The target was a bacterial YdhG-like domain-containing protein.

Target sequence: MNNLTIKQDPRMEAKFQSYAEDIRANLLHLRSLIMEVAREEDSITSIEETLKWGEPSYLAKKGSTIRIDWKAKTPDQYAIYFKCTSKLVETFREVYGDIFQYENNRAILFKMGQKVPEKELKDCIHMALRYHELKHLPRLGIEK

Starting minibinder sequence: QEHFDRELFRRLREEAEALFAEFSEDVRADLRREFRELMQRLAAEGGPTNEEVREEFREFRRDFEEELQ

The two are predicted to dock like this:
């Protein structure tokens, strides 16, 4: 176990409770994968969990912000969001292809109740949490 | 008294579009979607003052201005 420092916004419990139970369970699963990656990666010594624009958000010192949410306009899906100005989703699409469903260059989408490809998603999370270390490498450091 | 200031949101949209013009068209489409979703959330919550809306927009703007470095 690394010496991970977690800075948690006190509003997070209330935010997760605001979701309906099935939605909350899916989002907490995404949260658990984010925290697993952060704990498993020795170079990540801190992670901030906060609300950005009302969405649960995760940022490591050398990373790009990850957000997770469910949106009422698309009630049958939930998502993990990455900065659309980064190379993240573009790279994920190139590497993982149809393993995931994407929204343009900003998100990976999951249907409610879908079995999540956890290994591949943890790779994506890892790249996001270390984005500024990896952003200058071809395909964010992923070999073909 | 109005809780939702249509003129404020119009001005913020104009400022956002000026920022978005610094990015490629594909990125711009995603940025517009992010801005629209932020504004819809603020309007639907029914509570923010104009100053709170301006503060949310400043945070939004700052996050993407850093990407222009």
């Amino acid at each position: 176990m690394n010496n991970l420092t977690i800075k948690q916004d006190p509003r997070m419990e209330a935010k997760f409770q605001s979701y309906a139970e099935d939605i909350r369970a899916n989002l907490l699963h995404l949260r658990s994968l984010i925290m697993e990656v952060a704990r498993e990666e020795d170079s990540i010594t801190s992670i901030e969990e906060t609300l950005k624009w009302g969405e649960p958000s995760y940022l490591a010192k050398k990373g790009s912000t990850i957000r997770i949410d469910w949106k009422a306009k698309t009630p049958d899906q939930y998502a993990i969001y990455f900065k659309c100005t980064s190379k993240l989703v573009e790279t994920f699409r190139e590497v993982y292809g149809d393993i995931f469903q994407y929204e343009n260059n900003r998100a990976i989408l999951f249907k409610m109740g879908q079995k999540v490809p956890e290994k591949e998603l943890k790779d994506c999370i890892h790249m996001a949490l270390r984005y500024h270390e990896l952003k200058h490498l071809p395909r964010l450091g992923i070999e073909k | 008294q109005e809780h939702f200031d249509r003129e404020l949101f119009r001005r913020l949209r104009e400022e956002a579009e000026a920022l978005f013009a610094e990015f490629s068209e594909d990125v711009r489409a995603d940025l517009r979607r992010e801005f629209r979703e932020l504004m819809q959330r603020l309007a639907a919550e029914g509570g923010p003052t104009n100053e709170e809306v301006r503060e949310e927009f400043r945070e939004f703007r700052r996050d993407f201005e850093e990407e222009l470095q």

Every structure and outcome here came from computation, and none was measured in an experiment.

When D30Q was made in the starting binder, the design was predicted to bind the target far worse. Asp30, on the binder's second helix, had rested against the target's Cys84 and Asn104, hydrogen bonding to Asn104 and to the backbone of Asn105. With glutamine there, the complex could not be modelled reliably, so no new contacts could be read. Glutamine is longer than aspartate and uncharged, and either difference might have upset hydrogen bonds that depend on exact placement.

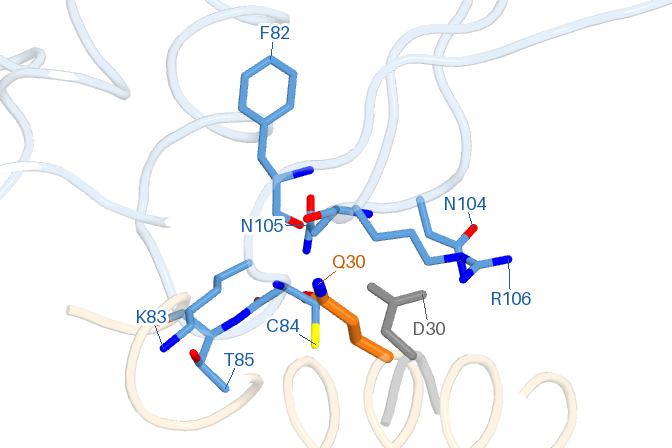
D30Q overlaid on the earlier pose near target Cys84, Asn104 and Asn105, with the old side chain in gray, the new one in orange and target residues in blue. Each close-up shows one of several predicted models, with close polar atoms joined by dashes; the discussion ignores those that don't recur across predictions.

The next mutation, D30S, was expected to weaken the complex with the target. The setback was plain, though smaller than with glutamine, and the binder's placement was again uncertain. Serine can hydrogen bond, but its short, neutral side chain was probably a poor substitute for a carboxylate reaching both Asn104 and the Asn105 backbone of the target.

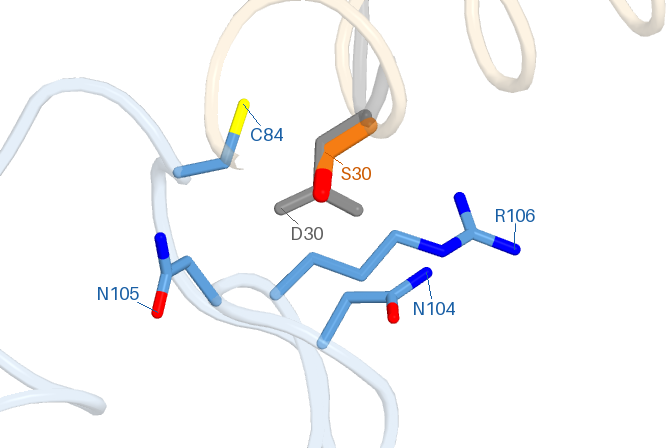
D30S beside target Cys84, Asn104, Asn105 and Arg106.

Scoring of L38F placed its predicted binding below that of the running best, still the starting design. Leu38, farther along the second helix, had packed against Trp53 in a target loop. Phenylalanine kept the position hydrophobic, but no dependable pose emerged. A rigid ring needs more room than leucine, and it may not have fitted the space beside the tryptophan.

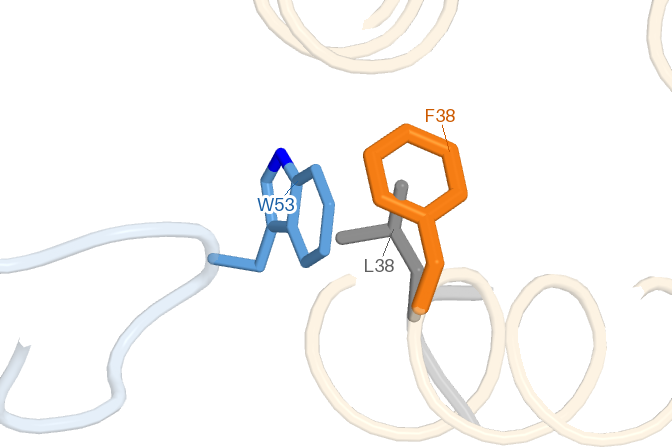
L38F overlaid on the earlier pose next to target Trp53.

In terms of binding the target, E37R presumably made the binder far inferior to the running best. Glu37, on the second helix, had formed salt bridges with the target's Lys71 and Arg106 and had packed against Lys71. It also lay near the target's acidic Glu55 and Glu103, so a positive residue could have seemed a reasonable match. Yet the arginine variant had no trustworthy docked structure. The likely lesson was that the salt bridges mattered more than the nearby repulsion, and reversing the charge would have set the side chain against both former partners.

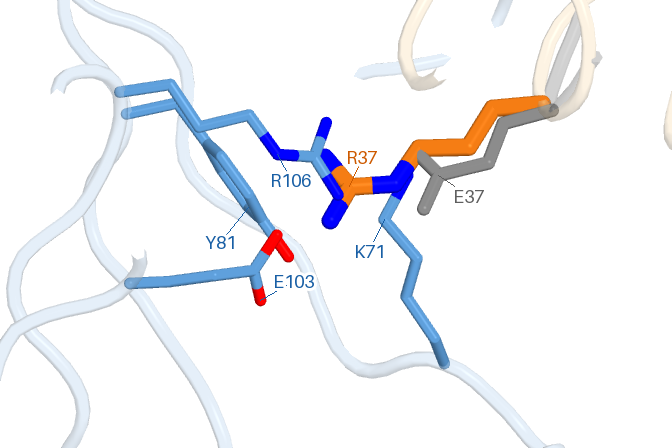
E37R overlaid on the earlier pose among target Lys71, Tyr81, Glu103 and Arg106.

With E59W, the binder was predicted to bind the target much more weakly. Glu59, on the binder's third helix, had made a salt bridge with the target's Lys52. Tryptophan could not preserve that charge pairing, and the model no longer settled on a binding arrangement. Loss of the charge was a plausible cause, although the bulk of the indole ring could also have contributed.

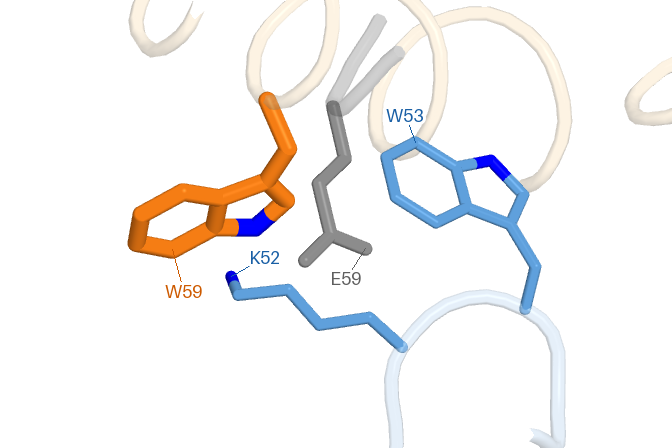
E59W near target Lys52 and Trp53.

Back on the second helix, D30N was expected to weaken the complex severely. Asparagine has nearly the size and shape of aspartate, yet it gave no reliable pose in which to look for the hydrogen bonds to target Asn104 and Asn105. Extra length therefore could not be the whole explanation for the glutamine result. The site seemed to need the carboxylate itself, whose charged oxygens are strong hydrogen bond acceptors. An amide removes the charge and turns one acceptor into a donor.

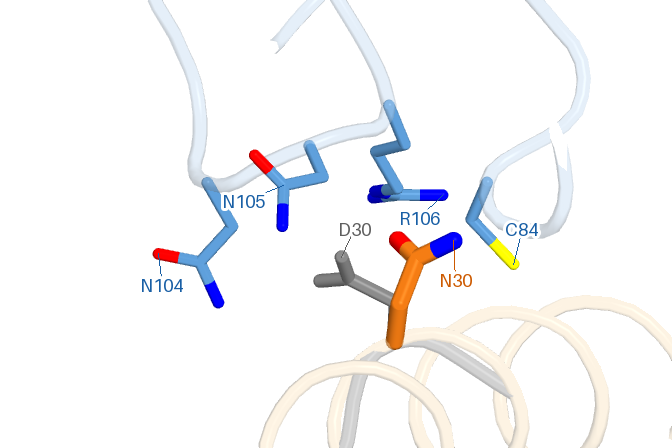
D30N overlaid on the earlier pose beside target Cys84, Asn104, Asn105 and Arg106.

Scoring of E37Q put the design far below the running best in predicted binding. Glutamine kept the length and polarity of Glu37 but could not form its salt bridges to target Lys71 and Arg106, and the docking became uncertain. This comparison was cleaner than the arginine one because it introduced no positive charge. Simply removing the negative charge appeared to be enough to do the damage.

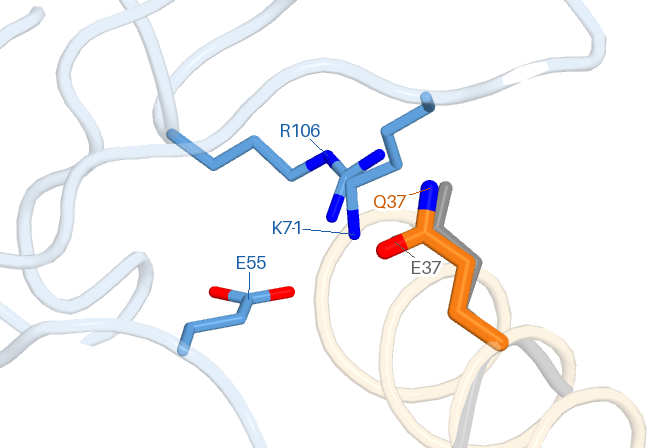
E37Q overlaid on the earlier pose near target Glu55, Lys71 and Arg106.

As a partner for the target, the E37L design was presumably far inferior to the running best. Leucine could in principle have packed against the hydrocarbon part of target Lys71, as Glu37 had, but it offered nothing to the charged ends of Lys71 and Arg106. No convincing complex was obtained. Positive, neutral polar and hydrophobic replacements had now all fared badly, which pointed to a need for an acid at this position.

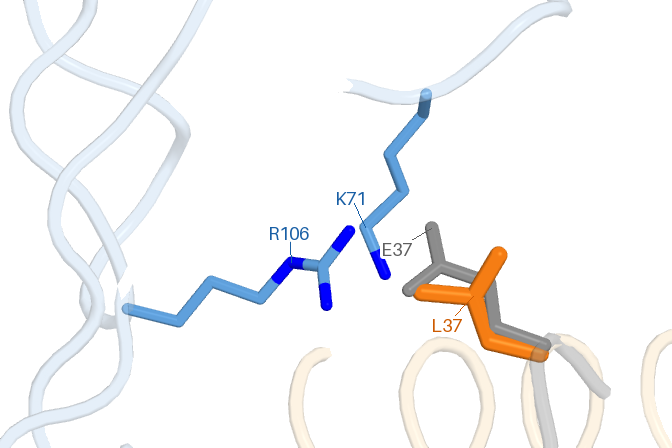
E37L overlaid on the earlier pose beside target Lys71 and Arg106.

When L31M/E59A/F60R/E67D were made together, the binder was predicted to bind the target worse. Leu31 on the second helix had touched the target's Cys84. On the third helix, Glu59 had paired with target Lys52, Phe60 had packed against Trp53, and Glu67 had lain against Lys83 and Thr85, with a salt bridge to the former and a hydrogen bond to the latter. The variant's pose was too uncertain to interpret. Methionine and aspartate were fairly conservative changes, whereas alanine removed a charge and arginine put one in place of an aromatic ring. The latter pair were the natural suspects, but the result could not be assigned to any one mutation.

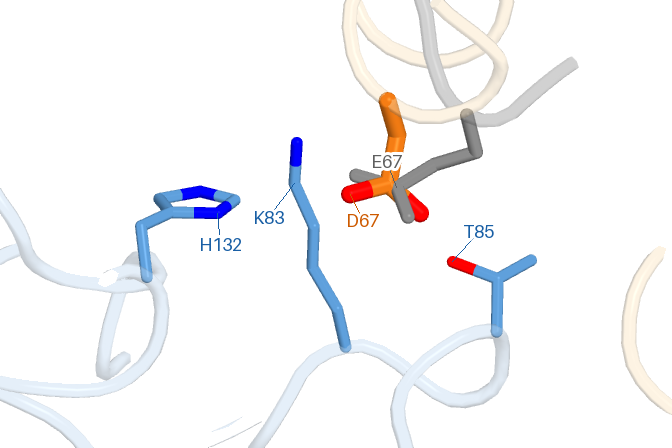
E67D, one of the combined mutations, overlaid on the earlier pose near target Lys83, Thr85 and His132.

The mutation D30L was expected to leave the complex far weaker. Leucine branches much as aspartate does, but its side chain cannot hydrogen bond to target Asn104 or the Asn105 backbone, and the binder again lacked a credible placement. Every replacement tried for Asp30 had removed the carboxylate, and every one had lowered predicted binding. The contacts did not explain why serine had cost the least.

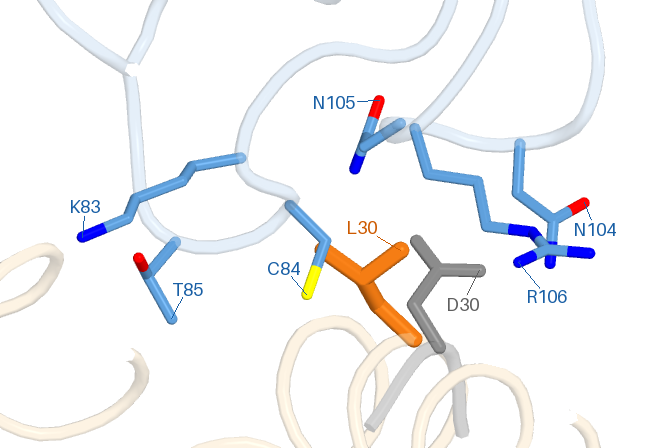
D30L overlaid on the earlier pose near target Cys84, Thr85, Asn104 and Asn105.

Scoring of E67D on its own placed it above the running best in predicted binding. Near the end of the third helix, Asp67 kept the salt bridge to target Lys83 and both the hydrogen bond and the packing with Thr85, while giving up the packing against Lys83. Elsewhere, the binder's Asp63 gained a backbone hydrogen bond to Lys83 and its Phe64 came to rest against that lysine, although Glu37 stopped packing against target Lys71. The shorter acid may have let the helix settle more snugly on this loop while preserving the charge. The result also suggested that the earlier combination had suffered from its other mutations. E67D was carried forward.

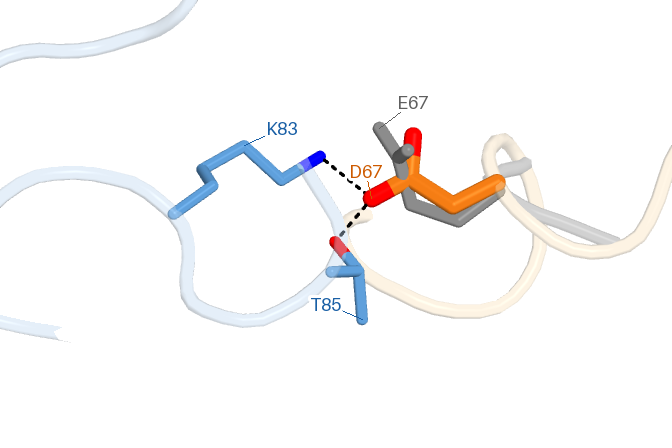
E67D beside target Lys83 and Thr85.

In terms of binding the target, adding D63F presumably made the binder superior to the running best. In the E67D design, Asp63 on the third helix had touched the target's Trp53 and made a salt bridge and a backbone hydrogen bond with Lys83. Phenylalanine gave up the salt bridge, kept the hydrogen bond, and packed against Trp53, Thr65 and Lys83. The neighbouring binder residue Phe64 exchanged its contacts with Trp53 and Lys83 for one with Cys84. Covering this patch with a ring was apparently worth more than the charge pair, perhaps because Asp67 still supplied Lys83 with an acid. D63F was retained.

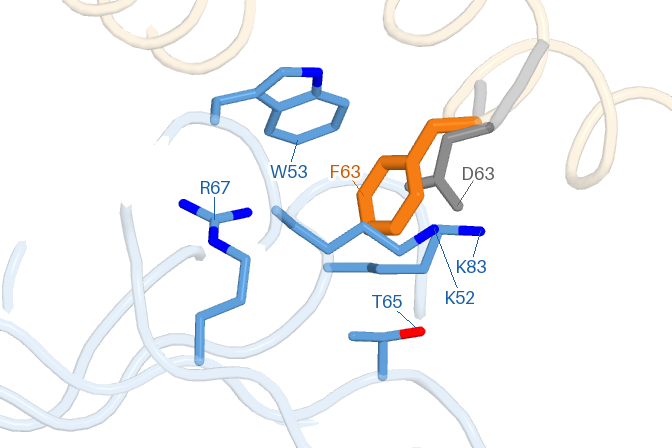
D63F among target Lys52, Trp53, Thr65, Arg67 and Lys83.

Once F64Y was added, the binder was predicted to bind the target better. Phe64 had packed against the target's Cys84 and Thr85, while Tyr64 touched only Thr85 and showed no hydrogen bond from its new hydroxyl to the target. The contacts therefore did not account for the gain. This design, carrying D63F/F64Y/E67D, became the running best.

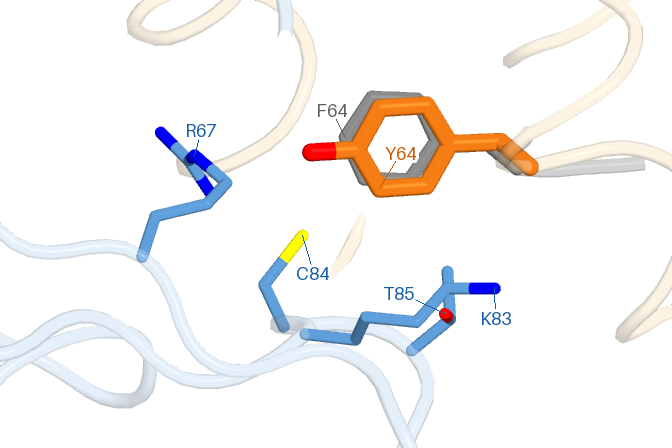
F64Y near target Arg67, Lys83, Cys84 and Thr85.

The combination S24P/R41F/E45Q/T49S was expected to strengthen the complex with the target. Binder positions 24 and 49, in loops, and position 45, on the second helix, had no consistent contact with the target before or after. Arg41, also on the second helix, had packed against target Trp53 and hydrogen bonded to its backbone. Phe41 lost that bond but lay against both Trp53 and Gly54. The binder's Glu56 also gained a hydrogen bond to Trp53, while Glu34 stopped packing against target Arg106 but kept its salt bridges. A flat ring could suit a surface made of tryptophan and glycine, and proline might have stiffened its loop, but no mutation was tested separately, so the credit belonged to the set. All were carried forward.

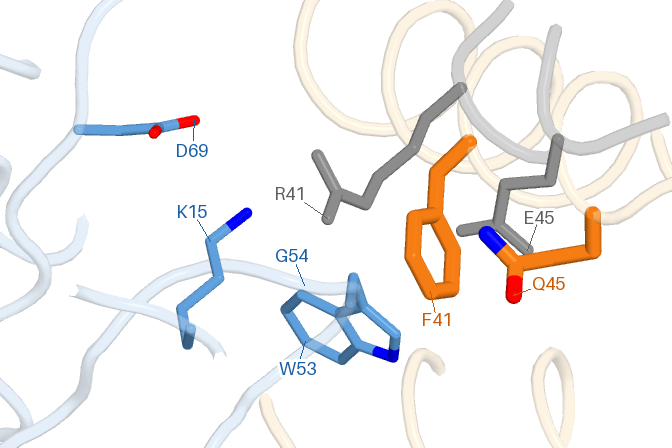
R41F and E45Q with target Lys15, Trp53, Gly54 and Asp69.

Scoring of F63S placed it below the running best in predicted binding. By this stage, Phe63 had been packing against the target's Lys52, Trp53, Thr65 and Lys83. Serine preserved the backbone hydrogen bond to Lys83 but lost all of that packing. Together with the earlier gain over aspartate, this suggested that the value of phenylalanine lay in its large nonpolar surface, which could meet the tryptophan ring and the hydrocarbon stems of the lysines. Phe63 stayed.

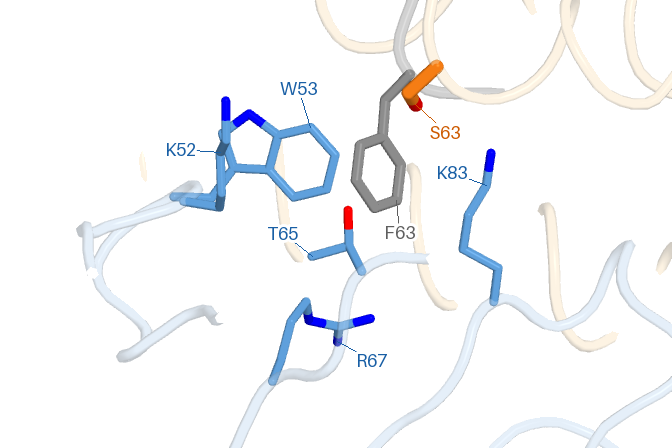
F63S among target Lys52, Trp53, Thr65, Arg67 and Lys83.

For binding the target, E34Q/E56F/F63D/E66W presumably made the design far inferior to the running best. Glu34 on the second helix had formed salt bridges with target Arg67 and Arg106. On the third helix, Glu56 had hydrogen bonded to target Trp53, Phe63 had covered the patch beside it, and Glu66 had paired with Lys83. The mutations removed the side chains behind all these interactions, and no reliable complex was modelled. Aspartate had already been less favorable than phenylalanine at position 63, but the share of each mutation in this loss remained unknown.

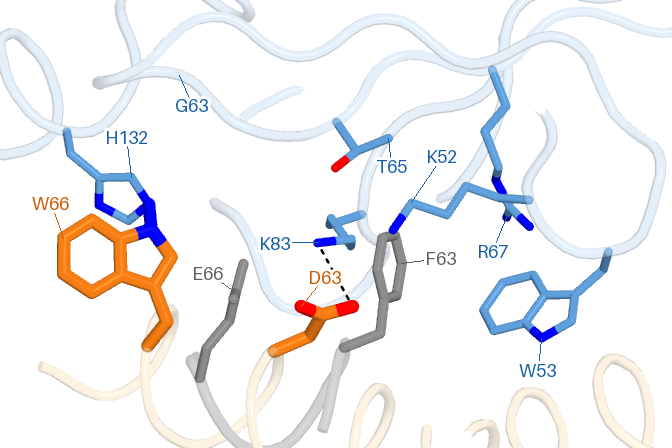
F63D and E66W near target Lys52, Trp53, Thr65, Lys83 and His132.

The best design overall carried S24P/R41F/E45Q/T49S/D63F/F64Y/E67D. It had a confidently modelled interface and was predicted to bind far better than the starting binder.

Final sequence: QEHFDRELFRRLREEAEALFAEFPEDVRADLRREFRELMQFLAAQGGPSNEEVREEFREFRRFYEEDLQ

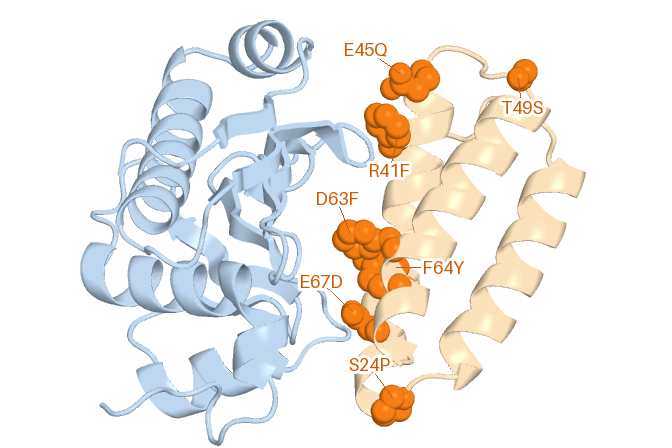
The whole final complex, with the target in pale blue, the binder in pale orange and the side chains that differed from the start as orange spheres.

Taken together, the predictions favored a binder with well-placed acids on its second helix. The clearest needs were Asp30, hydrogen bonding to target Asn104 and the Asn105 backbone, and Glu37, bridging target Lys71 and Arg106. Glu34 also paired with target Arg67 and Arg106, though it was never changed alone. On the third helix, the predictions favored keeping Glu59 opposite target Lys52 and using the shorter acid, Asp67, against Lys83 and Thr85.

Around the target's Trp53, they favored nonpolar side chains of suitable size: leucine over phenylalanine at binder position 38, and phenylalanine over aspartate or serine at 63. Phe60 and Phe41 completed this cluster, with less direct evidence for each, and tyrosine was preferred at 64, beside target Thr85. The changes to avoid, by these predictions, were removing the charge at 30 or 37, even with a matching amide, trading Glu59 for tryptophan, putting a ring at 38, and placing a small polar residue at 63.